Side-chain replacements in a nanobody against an allene oxide cyclase barrel-like protein

The target is an allene oxide cyclase barrel-like domain-containing protein from Actinomycetes.

Target sequence: MRRQTLLLRFEPRATPPTDDPPTFDVTSGPGTVTLLEGDEDGVPTSARYASHVTMTGEDTFEETGEITFDGGSFTLSTPIPGVMQEFPESGMVLGAVTWRVQGSGRFSGASGLVSSNFAFQTDGSGAIEEQVARIVLP

Starting nanobody (VHH), numbered sequentially along the chain: EVQLVESGGGLVQPGGSLRLSCAASGFKVRNAAISWVRQAPGKGLEWIGRISWIGITLYNPSLKSLVTISRDNSKNTLYLQMNSLRAEDTATYYCAKSNSMFGGPSDNVEGLDYWGQGTTVTVSS

Structure prediction before any mutation:
């Protein structure tokens, strides 16, 4: 079994919340992929992702979706709720979430955990997200 | 149709307290950023504060000690609690909704897209 630790960087966009409890979609791409540690073979240089978020409390959420690379993908879900928090004096919403991922295509048989940390500007002018993925591959 | 209807205004003595209500229709307060704004007689608009869709409040620093914004999502209603009222708090009070997810800048009423008709508070002995 091979291991890779990847840093993915995205500038995501989210749709306005609807429904009760609120839901919204997140999309991003292309983002960058950087190998931080492990096997160099088959490391992609870019990725996209799309997800669907459902709020489970005032500041907690669950998420499902997909990170897509050339020739492969990771399906993602939340084993525990993510969290977000607004910091209105700084104009930011910050958040963190853990994803369990399963690979397909050229990542077939891969699995792992991803820690995502994100920031959205409350005026809608931008967002950044860093994801650290620790992946076990055949 | 988006509508906001304020209520709860009236005459109150100096040092007293009052709770204003803002009944919303045509949207869910849970998914919106909503502000309270006031206008004293002969004066411009003064932003009081707002609650974001996440439920986090932000207040005008000069009014922060006097006011509390809250919401009841099940009644689709926003509230403004005012305490220790003074004569200078006499004003027409409005609730207003932004189309933005978090609301506009804290001191800028120009980003507020839908307004109620207002409710008048008079602080007088």
């Amino acid at each position: 079994m091979r291991r890779q630790t990847l840093l993915l960087r995205f500038e995501p966009r989210a749709t306005p919340p609807t429904d009760d409890p609120p839901t919204f979609d997140v999309t991003s791409g292309p983002g960058t992929v950087t190998l931080l540690e492990g096997d160099e073979d088959g490391v992609p240089t870019s990725a996209r992702y799309a997800s669907h978020v459902t709020m489970t409390g005032e500041d907690t959420f669950e998420e499902t979706g997909e990170i897509t690379f050339d020739g492969g993908s990771f399906t993602l879900s939340t084993p525990i709720p993510g969290v977000m928090q607004e910091f209105p004096e700084s104009g930011m919403v910050l958040g963190a979430v853990t994803w369990r991922v399963q690979g397909s295509g050229r990542f077939s048989g891969a699995s792992g955990l991803v820690s995502s940390n994100f920031a959205f500007q409350t005026d809608g002018s931008g967002a950044i997200e860093e994801q650290v993925a620790r992946i076990v591959l055949p | 149709e988006v509508q906001l209807v304020e209520s709860g205004g009236g005459l109150v003595q100096p040092g007293g307290s009052l709770r204003l209500s803002c009944a919303a229709s045509g949207f869910k307060v849970r998914n919106a950023a909503i502000s309270w704004v006031r206008q004293a007689p002969g004066k411009g608009l003064e932003w009081i504060g707002r609650i974001s869709w996440i439920g986090i409040t932000l207040y005008n620093p000069s009014l922060k000690s006097l006011v509390t914004i809250s919401r009841d999502n099940s009644k689709n209603t926003l509230y403004l609690q005012m305490n220790s009222l003074r004569a200078e708090d006499t004003a027409t009070y409005y609730c207003a909704k932004s189309n933005s997810m978090f609301g506009g800048p804290s001191d800028n009423v120009e980003g507020l897209d839908y307004w109620g008709q207002g409710t008048t508070v008079t602080v007088s002995s």

Every structure and outcome here is a computed prediction, with no laboratory measurement behind it.

1. The starting nanobody is the first working design. F102Q replaces its CDR3 residue Phe102, which rests against target Val93 and Thr122. Predicted affinity falls sharply, and Phe102 stays. The mutant cannot be placed reliably on the target, so its contacts are unknown. A polar amide is probably a poor substitute for an aromatic ring over the nonpolar side chain of Val93.

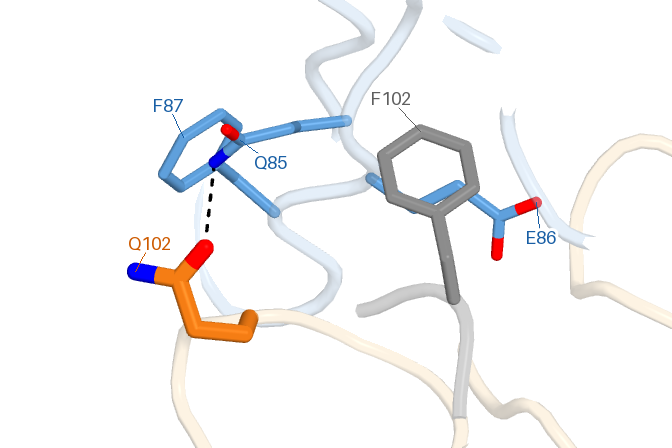
F102Q near target Gln85, Glu86 and Phe87, with the old binder overlaid on the new pose, the old side chain gray, the new one orange and target residues blue. These views use one predicted model apiece and draw its polar contacts as dashes; the description keeps to bonds found in a majority of the models.

2. In CDR2, L58M changes a leucine that lies against Pro88 and Glu89 in a target helix. The mutant is inferior by the score and is set aside. Its position on the target is uncertain, but one possibility is that flexible, unbranched methionine fits this surface less snugly than leucine.

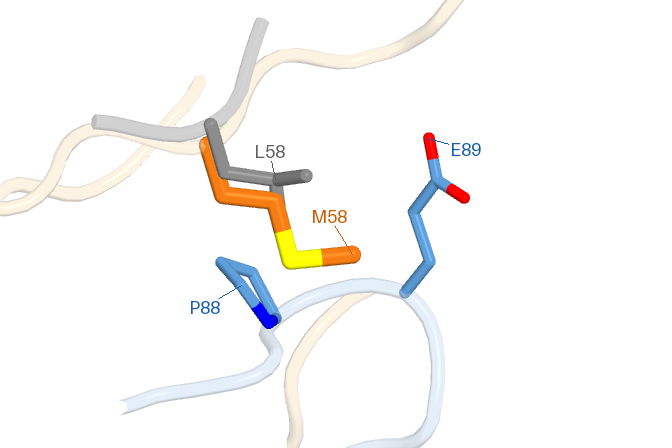
L58M with target Pro88 and Glu89.

3. Ser52 of CDR2 forms a hydrogen bond with Glu86, on a target strand, and S52K puts lysine in its place. The replacement is predicted to be very damaging, so serine remains. No dependable pose emerges. Although lysine can pair with glutamate, the site likely calls for a short hydrogen-bond donor, and binder Arg50 already supplies Glu86 with a positive partner.

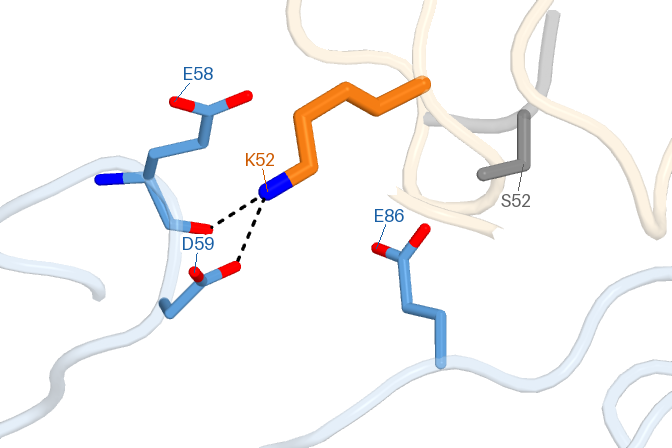
S52K beside target Glu58, Asp59 and Glu86.

4. I54H brings histidine to a CDR2 position where isoleucine contacts the target strand residues Met84 and Val93. Predicted affinity falls a long way, and the working design is unchanged. The modelled complex is too uncertain to assign new contacts. A flat, polar ring plausibly suits these hydrophobic neighbours less well than an aliphatic chain.

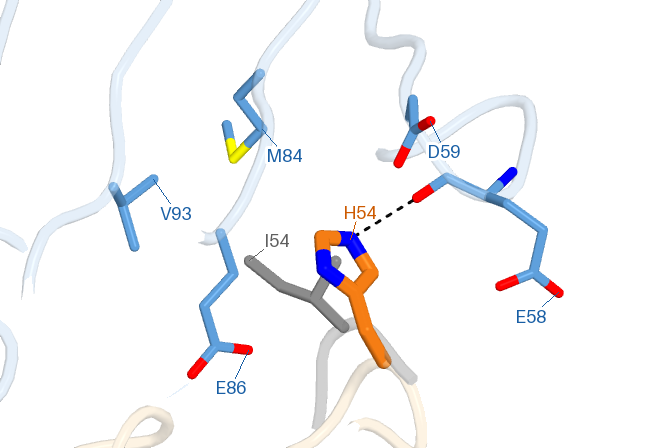
I54H among target Glu58, Asp59, Met84, Glu86 and Val93.

5. R30S shortens Arg30 of CDR1, which leans on Pro22 in a target loop. This is predicted to be strongly harmful, and arginine is retained. Without a trustworthy pose, the reason is tentative: serine may be too short to reach the proline, and it removes a positive charge from a binder facing an acidic surface.

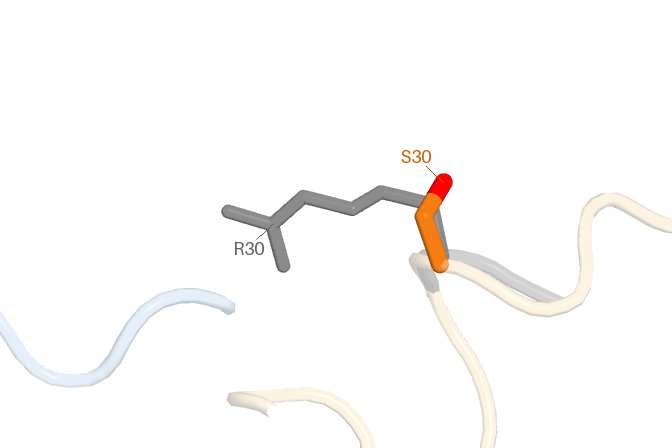
R30S with the old binder overlaid on the new pose and no target residue near enough to draw.

6. Pro105 in CDR3 has no consistent contact with the target, and P105N turns it into asparagine. Predicted affinity rises, making this mutant the working design. Asn105 only grazes target Pro88, Gly91, Thr122 and Asp123, while binder Lys64 gains a salt bridge to target Glu89. Releasing proline's backbone constraint may let the loop settle better, with an amide available for polar contacts.

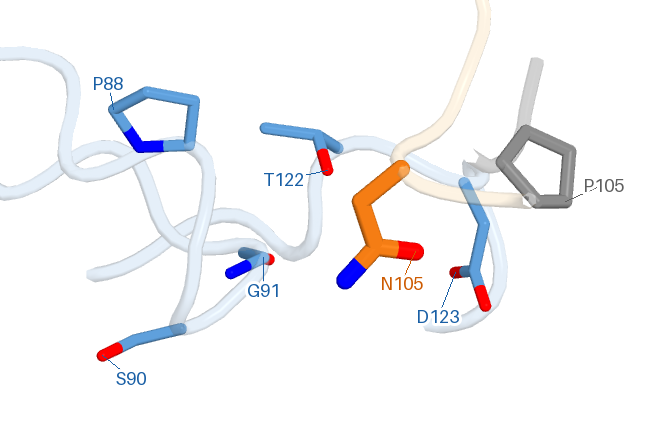
P105N with target Pro88, Ser90, Gly91, Thr122 and Asp123.

7. I56V trims one carbon from Ile56 of CDR2, which sits against target Glu86 and Pro88. The replacement is predicted to be advantageous and is carried forward. Val56 keeps both contacts. Binder Asn31 and Trp53 pick up contacts with target Pro22 and Met84, respectively, and framework Arg71 forms a salt bridge to target Glu58, although binder Met101 leaves target Phe24. The smaller side chain perhaps lets neighbouring parts of the binder seat more closely.

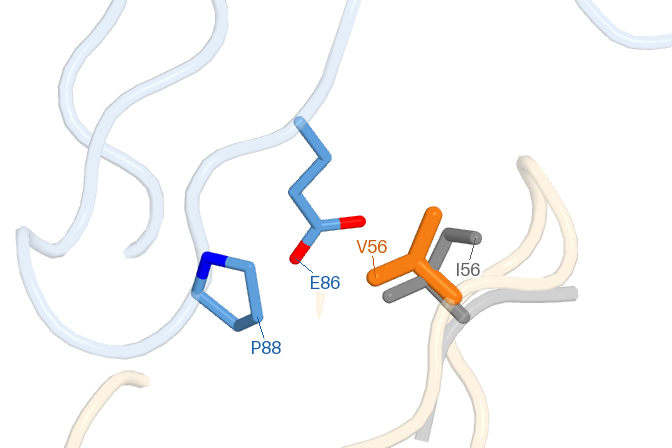
I56V next to target Glu86 and Pro88.

8. F102N places asparagine in CDR3 where Phe102 now touches target Glu86, Val93 and Thr122. By the score the mutant is far inferior, and it is dropped. Asn102 merely brushes Thr122. Binder Trp53 also loses target Pro22, binder Ile54 loses target Met84, and the binder's Lys64 salt bridge disappears. Taken with F102Q, this suggests that a large hydrophobic group here steadies the wider interface.

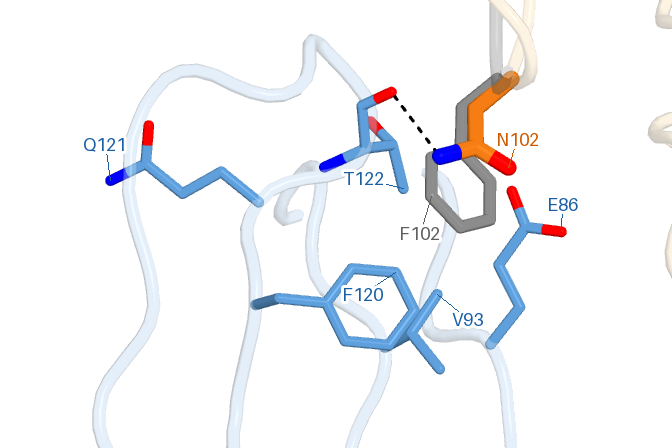
F102N with target Glu86, Val93, Phe120, Gln121 and Thr122.

9. Thr57 of CDR2 makes only glancing contact with target Pro88, and T57E gives the position a negative charge. The change is predicted to be tolerated, with no clear gain, so the working design keeps threonine. Glu57 has the same marginal contact, which probably explains the indifference. The salt bridges from binder Lys64 and Arg71 vanish without evident cost, suggesting that neither is decisive.

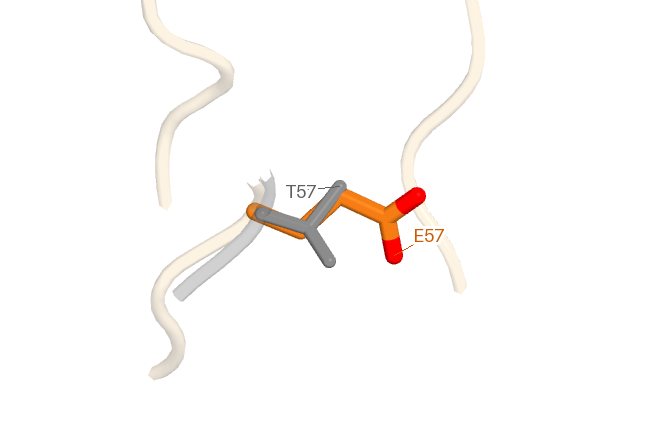
T57E, with no target residue close enough to be shown.

10. W53F exchanges one aromatic residue for another in CDR2, where Trp53 meets target Pro17, Pro22, Phe24, Met55 and Met84. The mutant is superior by the score and becomes the working design. Phe53 holds all these partners except Met84. Binder Arg30 and Ser100 gain hydrogen bonds to the target backbone at Glu58 and Thr122, respectively, and binder Ile54 reaches target Asp59, while binder Lys28, Lys64 and Asn105 each give up an interaction. The smaller ring seems to fill the hydrophobic patch while allowing a better fit around it.

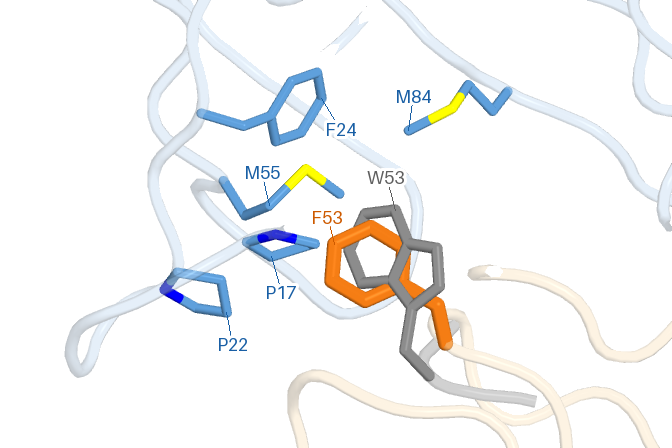
W53F among target Pro17, Pro22, Phe24, Met55 and Met84.

11. Asn31 in CDR1 lies along target Pro17, Thr18 and Pro22 and hydrogen-bonds to the backbone of Asp19. N31Q lengthens it by a methylene. Predicted affinity falls, and asparagine stays. Gln31 preserves the hydrogen bond but loses Pro17, and binder Arg30 and Ser100 lose their bonds to the target backbone. Despite some new contacts elsewhere, the longer amide probably nudges the binder out of its preferred position.

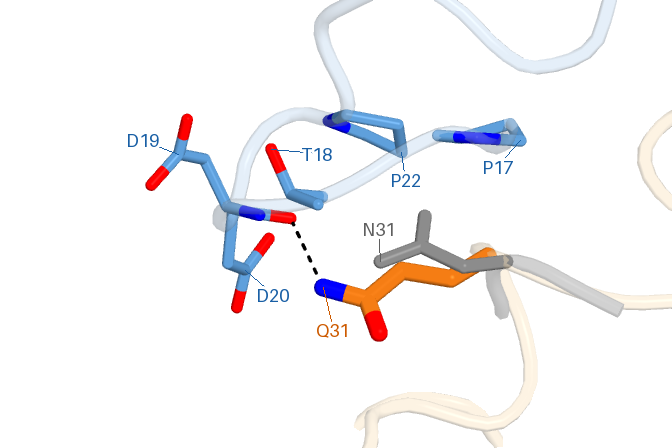
N31Q with target Pro17, Thr18, Asp19, Asp20 and Pro22.

12. I54V removes a carbon from Ile54 of CDR2, now in contact with target Glu58, Asp59, Met84 and Glu86. The replacement is predicted to be harmful and is not kept. Val54 no longer reaches Glu86, binder Leu58 parts from target Glu89, and binder Ser100 loses target Thr122 and Asp123. Together with I54H, this implies that both the length and the aliphatic character of isoleucine matter.

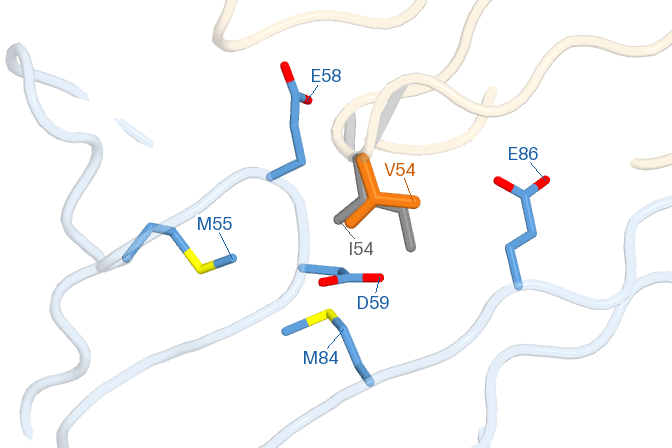
I54V beside target Met55, Glu58, Asp59, Met84 and Glu86.

13. S52A removes the hydroxyl through which CDR2 Ser52 bonds to target Glu86. Predicted affinity falls steeply, leaving the working design as it is. Ala52 scarcely contacts Glu86, and interactions made by binder Leu58, Ser100 and Gly103 also lapse. Since both alanine and lysine fare poorly, the likely requirement is a small side chain with a precisely placed hydrogen-bond donor.

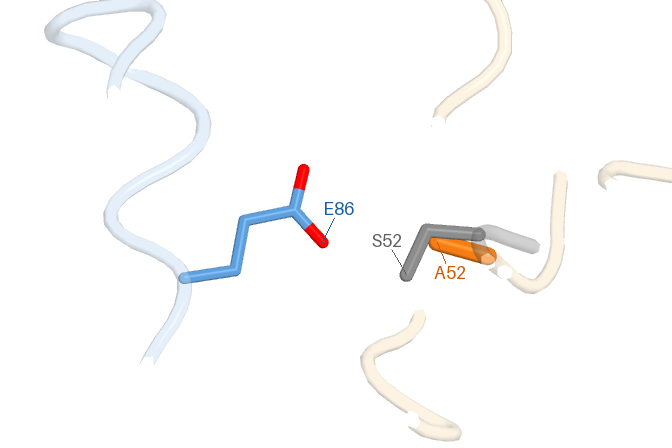
S52A and target Glu86.

14. V56K introduces a positive charge in CDR2, where Val56 touches target Glu86 and Pro88. This mutant is inferior by the score, so valine remains. Lys56 contacts the same residues without forming a salt bridge, while binder Ser100 loses target Asp123 and binder Gly103 loses its bond to target Thr122. With valine ahead of both isoleucine and lysine, the position appears to prefer a compact side chain. A nearby acid does not guarantee that lysine helps.

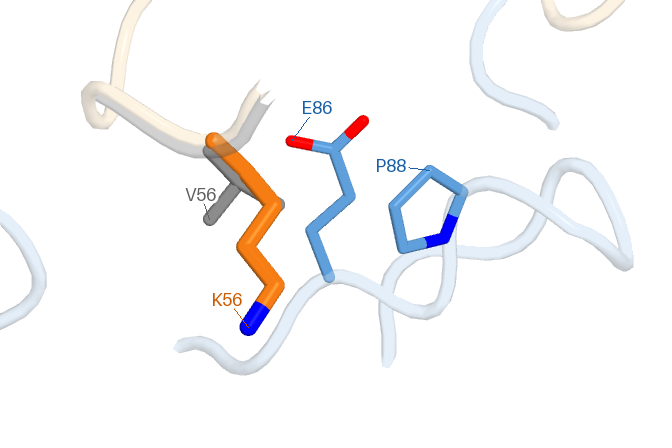
V56K with target Glu86 and Pro88.

15. Gly103 of CDR3 shares a backbone-to-backbone hydrogen bond with target Thr122, and G103T gives it a branched side chain. The replacement is predicted to be severely damaging and is discarded. Thr103 only skims Thr122, and binder Ser100 loses its bond to that residue too. Glycine probably permits a backbone shape, or a closeness of approach, that threonine cannot match.

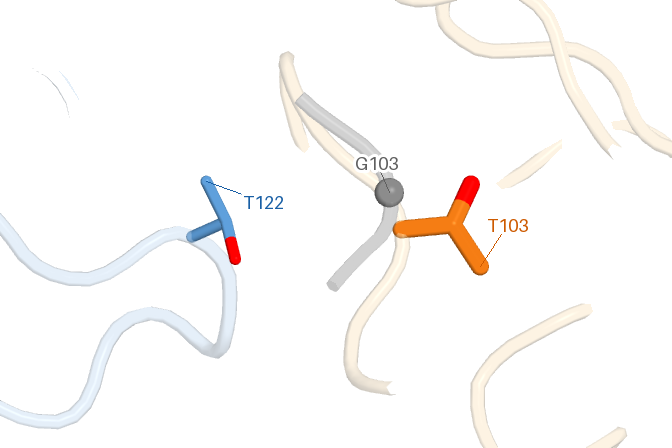
G103T next to target Thr122.

16. D107Y puts tyrosine in place of Asp107, a CDR3 residue with no stable target partner. The change is predicted to be helpful and joins the working design. Tyr107 makes only faint contact with target Glu89, and no other contacts change, so the contacts do not explain the gain. Removing a negative charge near an acidic surface is one possible cause.

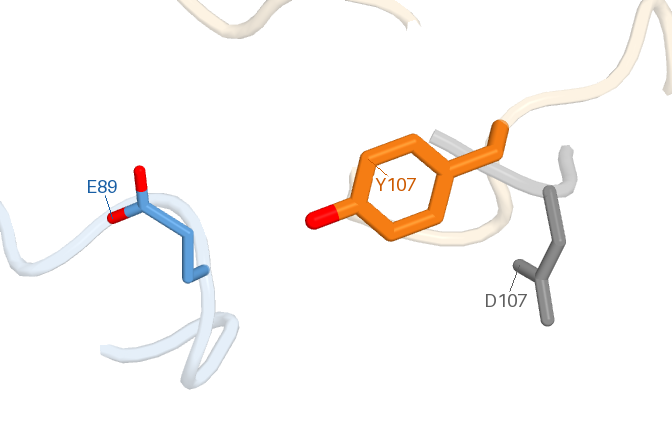
D107Y with target Glu89.

17. F53V substitutes valine for the CDR2 ring that lies against target Pro17, Pro22, Phe24 and Met55. Predicted affinity falls greatly, and Phe53 is retained. Val53 reaches only Pro17, and binder Ile54 and Ser100 lose contacts as well. Valine is presumably too small to span a patch that either aromatic residue covers, with phenylalanine the best fit of those tried.

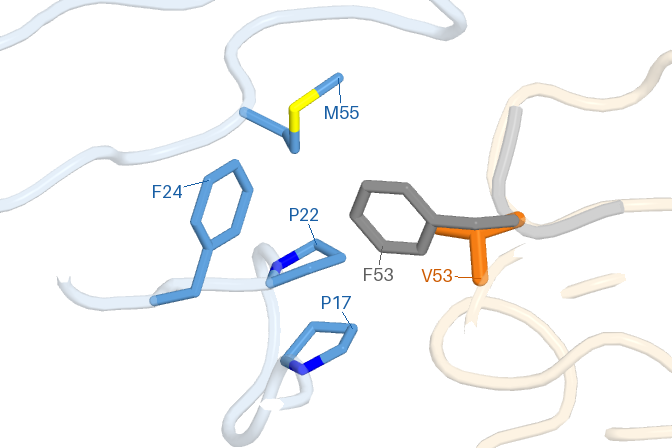
F53V with target Pro17, Pro22, Phe24 and Met55.

The best design in the series is mutant 16, which combines W53F, I56V, P105N and D107Y. It is far superior to the starting nanobody by the score, and its interface is modelled with confidence.

Final sequence: EVQLVESGGGLVQPGGSLRLSCAASGFKVRNAAISWVRQAPGKGLEWIGRISFIGVTLYNPSLKSLVTISRDNSKNTLYLQMNSLRAEDTATYYCAKSNSMFGGNSYNVEGLDYWGQGTTVTVSS

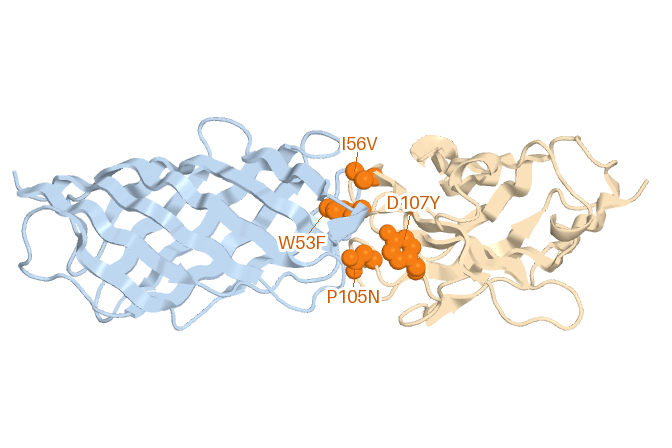
The whole final complex, with the target pale blue, the binder pale orange and the side chains that differ from the start as orange spheres.

Against this target, the predictions favor a closely fitted, largely hydrophobic CDR2. Binder position 53 does best with phenylalanine, covering target Pro17, Pro22, Phe24 and Met55. Isoleucine is preferred at 54, against target Met84, while valine at 56 and leucine at 58 both meet target Pro88. The polar anchor is target Glu86, which takes a hydrogen bond from binder Ser52 and a salt bridge from binder Arg50, though the latter is never varied.

In CDR1, the predictions favor long, basic Arg30 and the short amide of Asn31, which both contact target Pro22 and bond to the target backbone. In CDR3, they favor aromatic Phe102 over target Val93, Phe120 and Thr122, followed by Gly103, which joins Gly104 in pairing with the backbone of target Thr122. At the edge of the interface, binder Asn105, which ends up bonded to the backbone of target Glu89, is preferred to proline, and binder Tyr107 to aspartate.

The replacements to avoid, by these predictions, are polar residues at binder positions 54 and 102, lysine at 52 or 56, loss of the hydroxyl at 52, and a branched side chain at 103. Size needs matching site by site: serine at 30 and valine at 53 or 54 appear too small, while glutamine at 31 and methionine at 58 appear too long or flexible.